# Mutating a nanobody against a BLUF domain-containing protein

A tryptophan on one strand of the target, a BLUF domain-containing protein, marks the site considered here. Around it lie a helix bearing serine, arginine and glutamine, a second strand, and a loop carrying a lysine. The binder is a nanobody of 112 residues. All structures and binding effects described here come from computation, and none has been measured.

Target sequence: MLIRLTYASRATNGVSSQLIRDILDSSQRNNPAKGLTGMLCCNAEIFLQVLEGPRAAVNELYTRLADDHRHKDLTILDYAEISARRYANWSMGWAGAKQSNRELFLKYSCSDRFDPFSMHAEQIRGLLLELEDNVSAIKPPLID

Starting nanobody: EVQLVESGGGLVQAGGSLRLSCVASGINVEDGILAWYRQPPGNERDWVATIFYRFEDYADSVKGRFTVSRDNAKNTLYLQMNSLEPEDTATYYCWDEDNKIWGQGTLVTVSS

Here is the predicted structure of the unmutated complex.
Amino acid sequence: MLIRLTYASRATNGVSSQLIRDILDSSQRNNPAKGLTGMLCCNAEIFLQVLEGPRAAVNELYTRLADDHRHKDLTILDYAEISARRYANWSMGWAGAKQSNRELFLKYSCSDRFDPFSMHAEQIRGLLLELEDNVSAIKPPLID
Amino acid sequence: EVQLVESGGGLVQAGGSLRLSCVASGINVEDGILAWYRQPPGNERDWVATIFYRFEDYADSVKGRFTVSRDNAKNTLYLQMNSLEPEDTATYYCWDEDNKIWGQGTLVTVSS
Repeated sequence: MLIRLTYASRATNGVSSQLIRDILDSSQRNNPAKGLTGMLCCNAEIFLQVLEGPRAAVNELYTRLADDHRHKDLTILDYAEISARRYANWSMGWAGAKQSNRELFLKYSCSDRFDPFSMHAEQIRGLLLELEDNVSAIKPPLID
Repeated sequence: EVQLVESGGGLVQAGGSLRLSCVASGINVEDGILAWYRQPPGNERDWVATIFYRFEDYADSVKGRFTVSRDNAKNTLYLQMNSLEPEDTATYYCWDEDNKIWGQGTLVTVSS
């Protein structure tokens, strides 16, 4: 049973490159063994994260994320059974929410700011598709 | 103190190539969210490319023509610009997201 869970949260002390790198390192280390894939989108204050995988594994990870002190105000925006993964190539991908994306934010929400808390599931799906469309992996290692 | 110093700008004919450099001090380019922006004459700064962790991200207008990269040993961020067009004429700036610091900029002029 594959599911996709999408949630937003607020960083407790802001989002730095080090915090994002720590999240990505942990996800890329732990996700493959549990069949988890996903995408992390963030700006300086807000995380928007997508998790895909077996129902039990996704639910278990979300429970642990709820106890993580590095973010707060966790809000589930979408939870669905899926027929296919969207992020199969990513133990955890990344897409930055930039000031230059203002038109894109307005396209999918009531505001030209990155504010996933005010968006419904279909708006979030469209936004994520466009934010990640141009992101690619840097020279992936040929062998581990 | 964080500093970013761009170089490599100049005059180039349409269809040509140019590589910009951004030498960083006070940060490690390996660790940061680093970006290139450009400001065409009389216009606002537009995002061009970002590099972070294992990811590169590009504006639609430059995708397939420009490549962002870094050399961690030289603590330098690069922008390789190929198939240049007159519309690419701008002052190009390096940006560090964590510290909110710009470089001084380097001018690229693409002639017809």

Residues are numbered sequentially along each chain, with no antibody numbering scheme. Mutations are always in the binder. Each mutant is built on, and compared with, the current lead, meaning the best design so far.

## 1. Y58L and A59I

Problem: What happens when two neighbouring CDR2 residues become branched hydrocarbons through Y58L and A59I?

Solution: Predicted affinity is lower, so the starting design stays the lead. The Y58 backbone hydrogen-bonds to target N134, which A59 only grazes, and neither replacement holds a steady contact. Binder I33 and F55 gain packing, but I51 and R54 lose their contacts with target I138, and D31 loses its backbone bond to target R21. Greasier side chains may suit the polar N134 region poorly, though neither mutation is tested alone.

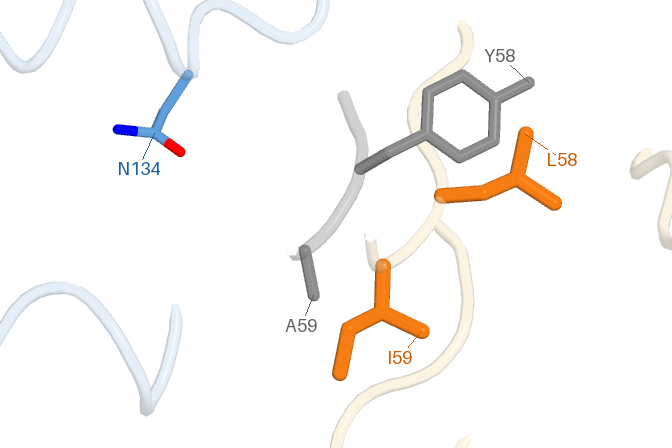
Y58L and A59I near target N134, with old side chains in gray, new ones in orange and target residues in blue. Only one of the repeated predictions is pictured each time, with dashes for its possible hydrogen bonds; the text counts only contacts that most of the models share.

## 2. D31P and E56D

Problem: How does the binder fare with D31P in CDR1 and E56D in CDR2?

Solution: The pair is expected to hurt and is dropped. Proline keeps the backbone hydrogen bond to target S17 but gives up all of D31's contacts with target R21, including a salt bridge. D56 loses the backbone pairing that E56 makes with target S136 and hardly reaches I138. The pose shifts: binder E30 takes up a salt bridge with R21, while W47, I51 and R54 lose contacts. Either mutation could drive this rearrangement.

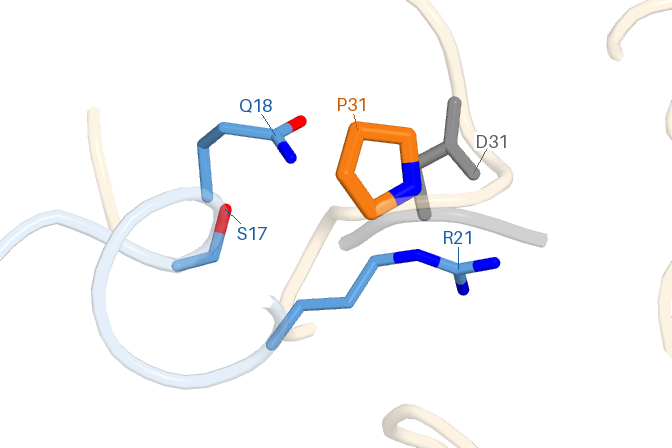
D31P with target S17, Q18 and R21.

## 3. I33G

Problem: What follows when I33G removes a side chain from CDR1?

Solution: The predicted effect is strongly negative, and I33 stays. Isoleucine packs against target S17, whereas the glycine mutant cannot be placed on the target with confidence. Glycine probably leaves a gap and loosens the loop, although there is no reliable structure to confirm this.

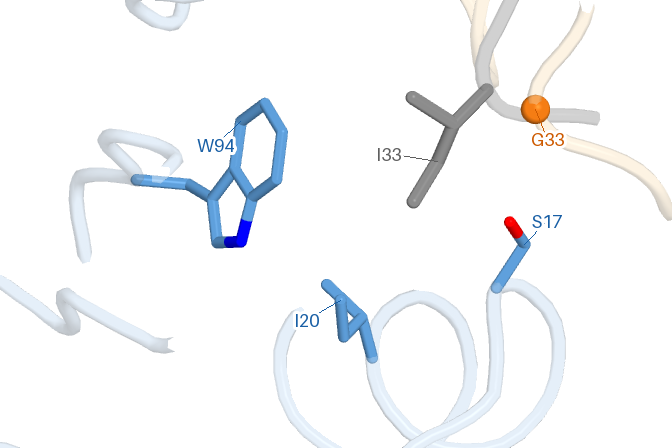
I33G with target S17, I20 and W94.

## 4. D31W and F55Q

Problem: What is the effect of combining D31W in CDR1 with F55Q in CDR2?

Solution: Predicted affinity is far lower, and both are discarded. In the lead, D31 engages target S17 and R21, while F55 lies against target W90, G93, W94 and V135. No dependable pose emerges for the mutant. Polar glutamine seems a poor match for that largely nonpolar patch, but the bulky tryptophan could also be responsible.

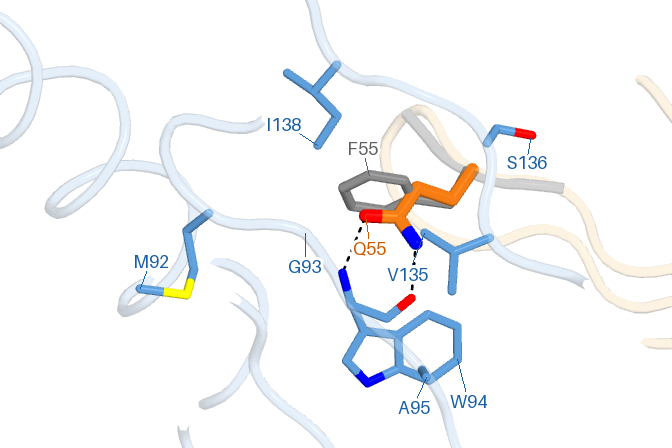
F55Q with target residues including G93, W94 and V135.

## 5. I33E

Problem: How does a negative charge in CDR1, introduced by I33E, affect the design?

Solution: It is predicted to be very harmful, so the lead is unchanged. Isoleucine's packing on target S17 gives way to a complex too uncertain to interpret. Together with the glycine result, this suggests that position 33 needs nonpolar bulk, whether to meet the target or to support the binder's own loops.

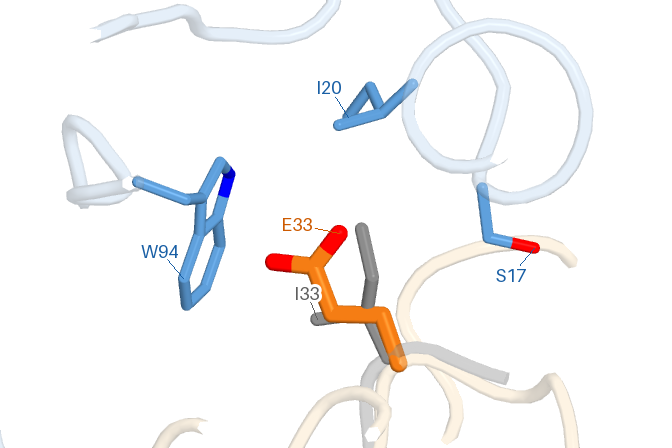
I33E laid onto the earlier design's pose, with target S17, I20 and W94.

## 6. E56T and D57E

Problem: What do the adjacent CDR2 mutations E56T and D57E do together?

Solution: Predicted affinity is higher, and this mutant becomes the current lead. T56 preserves the backbone pairing with target S136 and the packing on I138. E57 retains D57's salt bridge with target K98 and its contact with V135, while adding packing on W94 and N134 and a hydrogen bond to the G96 backbone. Binder Y58 now pairs backbone to backbone with N134, though D60 loses its bond there.

Glutamate's extra reach plausibly explains the new contacts, and threonine suits an extended, strand-like backbone. The credit belongs to the pair.

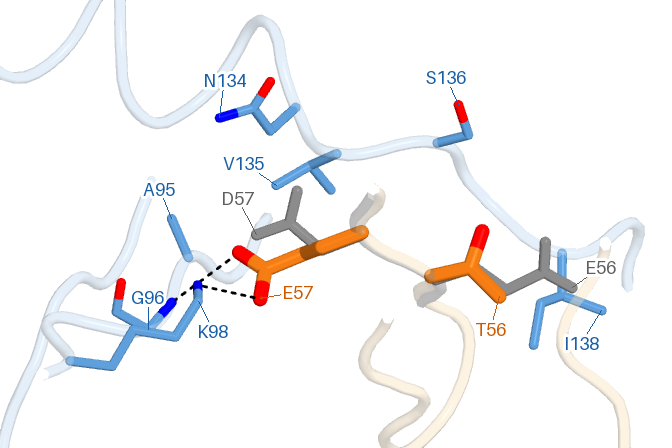
D57E and E56T with target residues including G96, K98, V135, S136 and I138.

## 7. D31L

Problem: What comes of exchanging an acid for a hydrocarbon in CDR1 with D31L?

Solution: The exchange is expected to help, and L31 joins the lead. D31 forms a salt bridge with target R21. Leucine instead packs on that arginine, and its backbone hydrogen-bonds to target S17. Arginine has a hydrocarbon stem beneath its charged tip, and covering it may be worth more than a salt bridge that competes with water.

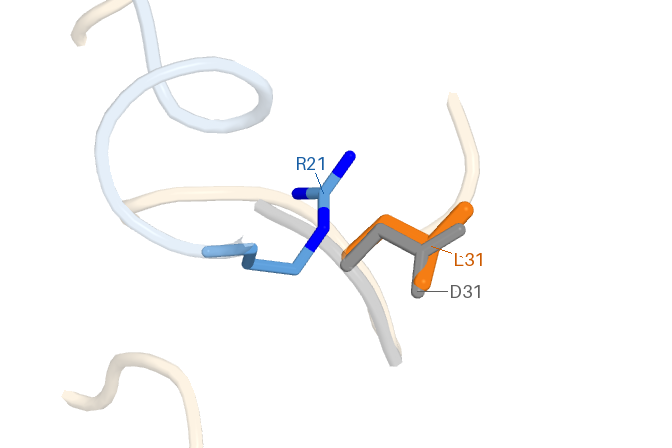
D31L with target R21.

## 8. L31F and T56I

Problem: How do L31F in CDR1 and T56I in CDR2 compare with the current lead?

Solution: Predicted affinity falls sharply, so L31 and T56 stay. F31 still packs on target R21 but loses the backbone bond to S17, and binder Y53 no longer packs on target Q28. I56 keeps threonine's contacts with target S136 and I138. The ring may fit less well than leucine, but these modest changes do not fully explain so large a drop, and isoleucine may contribute.

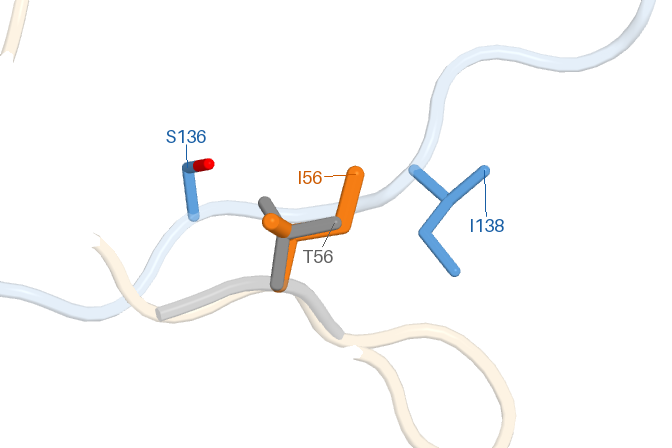
T56I with target S136 and I138.

## 9. Y58D

Problem: What happens when Y58D replaces a CDR2 ring with a short acid?

Solution: The predicted effect is positive, and D58 is carried forward. Like tyrosine, aspartate pairs backbone to backbone with target N134, and its backbone now also bonds to that residue's side chain. Because these are main-chain contacts on the binder's side, the benefit is probably indirect: a small polar residue may let this stretch settle more closely.

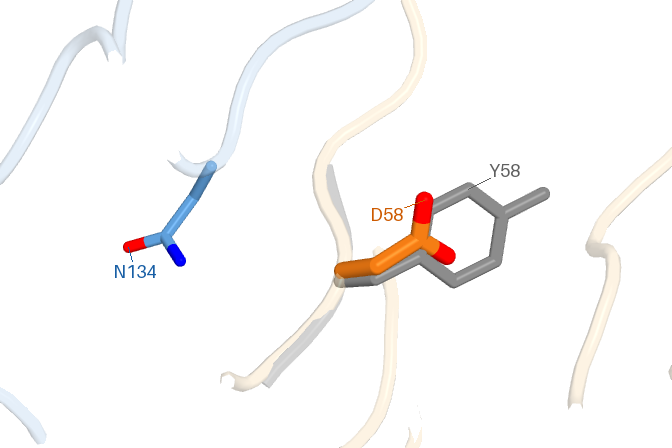
Y58D with target N134.

## 10. I51T

Problem: What does the smaller, more polar side chain of I51T do in CDR2?

Solution: It is predicted to be harmful and is not kept. I51 packs on target I138, which threonine only brushes, and binder R54 loses a hydrogen bond to target Q28. The likely cost is the weakened hydrophobic contact between the isoleucines.

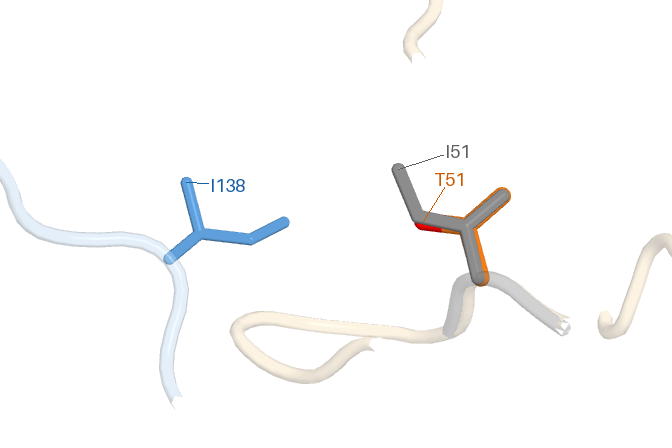
I51T with target I138.

## 11. F52L

Problem: How does the design respond when F52L makes an aromatic CDR2 residue aliphatic?

Solution: Predicted affinity is much lower, and F52 remains. Phenylalanine spans target S17, I20, R21 and W94, linking the helix to the strand. Leucine reaches only I20 and W94. Binder Y53 also loses target Q28 and binder W47 loses target N134, while E57 gains packing on target A95. The broad, flat ring appears to fill this space in a way leucine cannot.

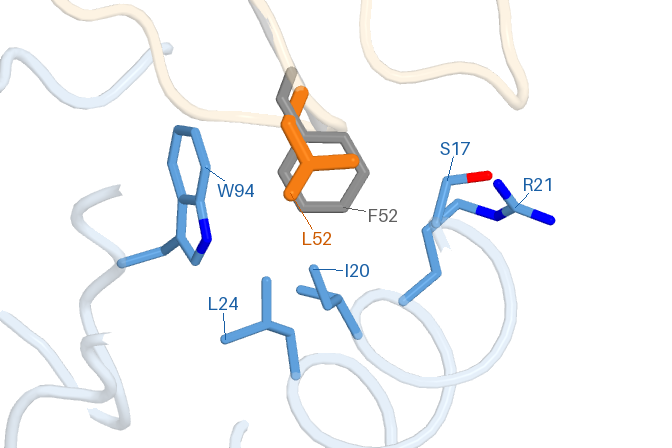
F52L with target S17, I20, R21, L24 and W94.

## 12. Y53L

Problem: What is the result of Y53L, one position further along CDR2?

Solution: This mutation is expected to hurt badly and is rejected. Y53 lies along the target helix, packing on R21, L24, D25 and Q28 and hydrogen-bonding to D25 and Q28. The leucine mutant yields no trustworthy pose. It lacks both the ring and the hydroxyl, so their contributions cannot be separated.

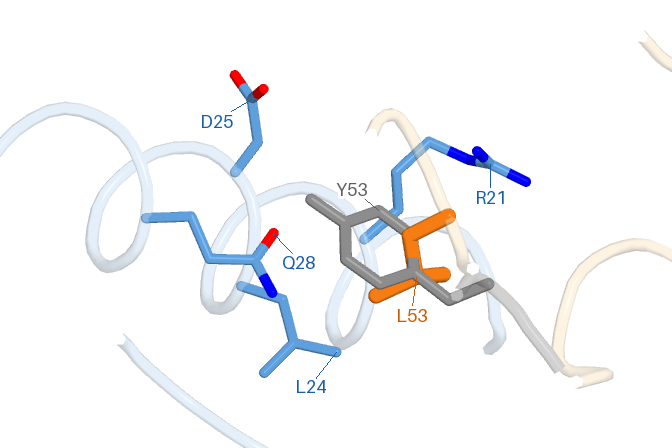
Y53L with target R21, L24, D25 and Q28.

## 13. L31W and I33Y

Problem: What do two aromatic residues, L31W and I33Y, bring to CDR1?

Solution: The predicted effect is strongly negative, and the lead stands. L31 packs on target R21 and bonds through its backbone to S17 and R21, while I33 packs on S17. With both enlarged, the binder's placement becomes uncertain. Crowding against the helix is a reasonable guess, but it cannot be pinned on either ring.

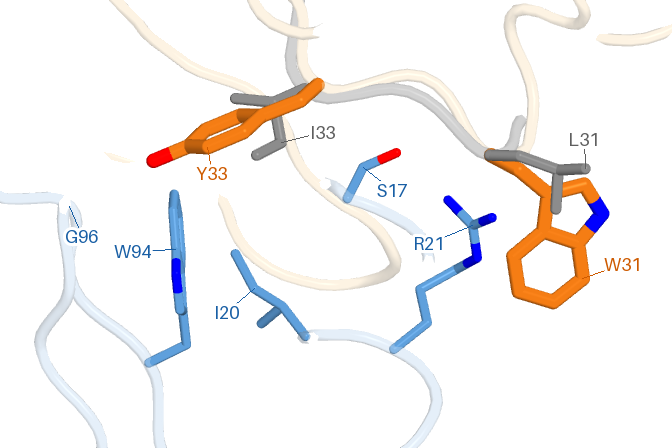
I33Y and L31W laid onto the earlier design's pose, with target residues including S17, I20, R21 and W94.

## 14. R54K

Problem: What follows from swapping one positive CDR2 residue for another with R54K?

Solution: The swap is predicted to be harmless but brings no clear gain, so R54 stays. Lysine keeps the backbone pairing with target I138. Arginine's hydrogen bond to target Q28 disappears, as does the one from binder Y53. These bonds to Q28 therefore seem to contribute little.

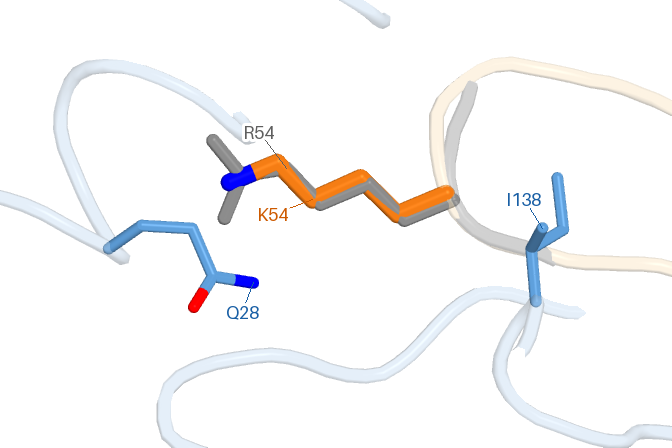
R54K with target Q28 and I138.

## 15. F55L and D58L

Problem: How does CDR2 respond to two leucines, F55L and D58L?

Solution: Predicted affinity drops steeply, and neither is adopted. F55 normally covers the target patch around W94, and the D58 backbone bonds to target N134. The mutant has no convincing docked arrangement. Leucine might underfill the patch at 55, disturb the polar contacts at 58, or do both.

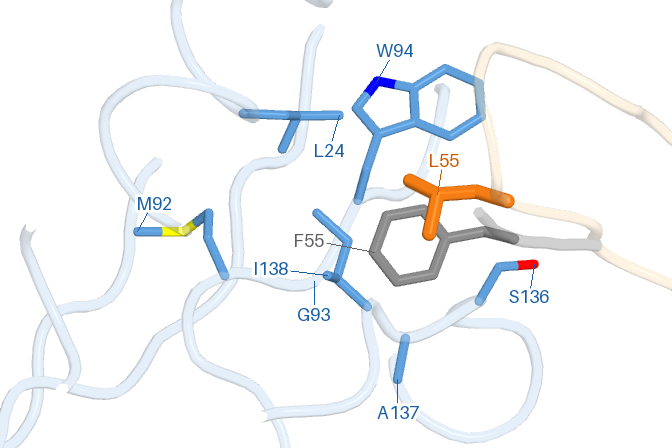
F55L with target residues including L24, G93, W94 and I138.

## 16. G32D and F55M

Problem: What happens with G32D in CDR1 alongside F55M in CDR2?

Solution: The combination is predicted to be very harmful and is set aside. G32 only skims target S17 and R21, whereas F55 packs on W90, G93, W94 and V135. The mutant's pose is unreliable. Flexible methionine may not replace a flat ring, and aspartate may strain a loop shaped around glycine.

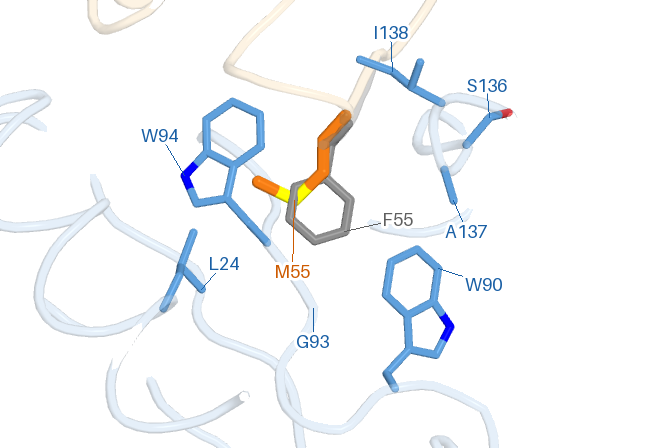
F55M laid onto the earlier design's pose, with target residues including W90, G93 and W94.

## 17. F55W and E57M

Problem: What is the effect of F55W together with E57M in CDR2?

Solution: Predicted affinity is far lower, leaving the lead as it is. Both F55 and E57 pack on target W94 and V135, and E57 also bonds to the G96 backbone and pairs with K98. No pose can be assigned confidently to the mutant. Methionine cannot form the salt bridge and tryptophan may be too large, but their effects are not separable.

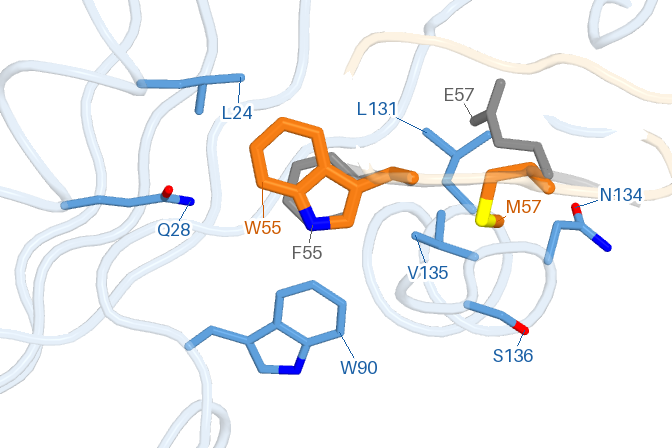
F55W and E57M with target residues including L24, W90, N134 and V135.

## The final design

The best design carries D31L, E56T, D57E and Y58D. Its predicted affinity is much higher than the starting nanobody's, and its interface is modelled with confidence.

Final nanobody: EVQLVESGGGLVQAGGSLRLSCVASGINVELGILAWYRQPPGNERDWVATIFYRFTEDADSVKGRFTVSRDNAKNTLYLQMNSLEPEDTATYYCWDEDNKIWGQGTLVTVSS

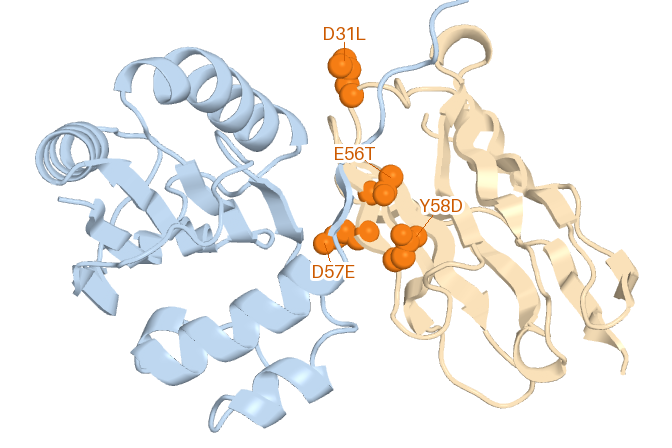
The whole final complex, with the target in pale blue, the binder in pale orange and side chains that differ from the start as orange spheres.

## What this target wants from a binder

The predictions favor an aromatic core in CDR2: F52 between the target helix and W94, Y53 along the helix, and F55 on the patch around W94. Leucine is a poor substitute at 52 and 53. Every mutant altering F55 fares much worse, though each also carries a second mutation.

Around this core, they favor medium-sized hydrophobic side chains: binder L31 on target R21, I33 on S17, and I51 on I138. They also favor backbone pairing of binder positions 54, 56 and 58 with target I138, S136 and N134. Here the preferred side chains are threonine at 56 together with a glutamate at 57 that reaches target G96 and K98, and a small polar aspartate at 58. Position 54 accepts arginine or lysine.

The predictions argue against glycine or glutamate at 33 and threonine at 51. With less certainty, since these appear only in double mutants, they also discourage large rings in CDR1, proline at 31 and leucine at 58.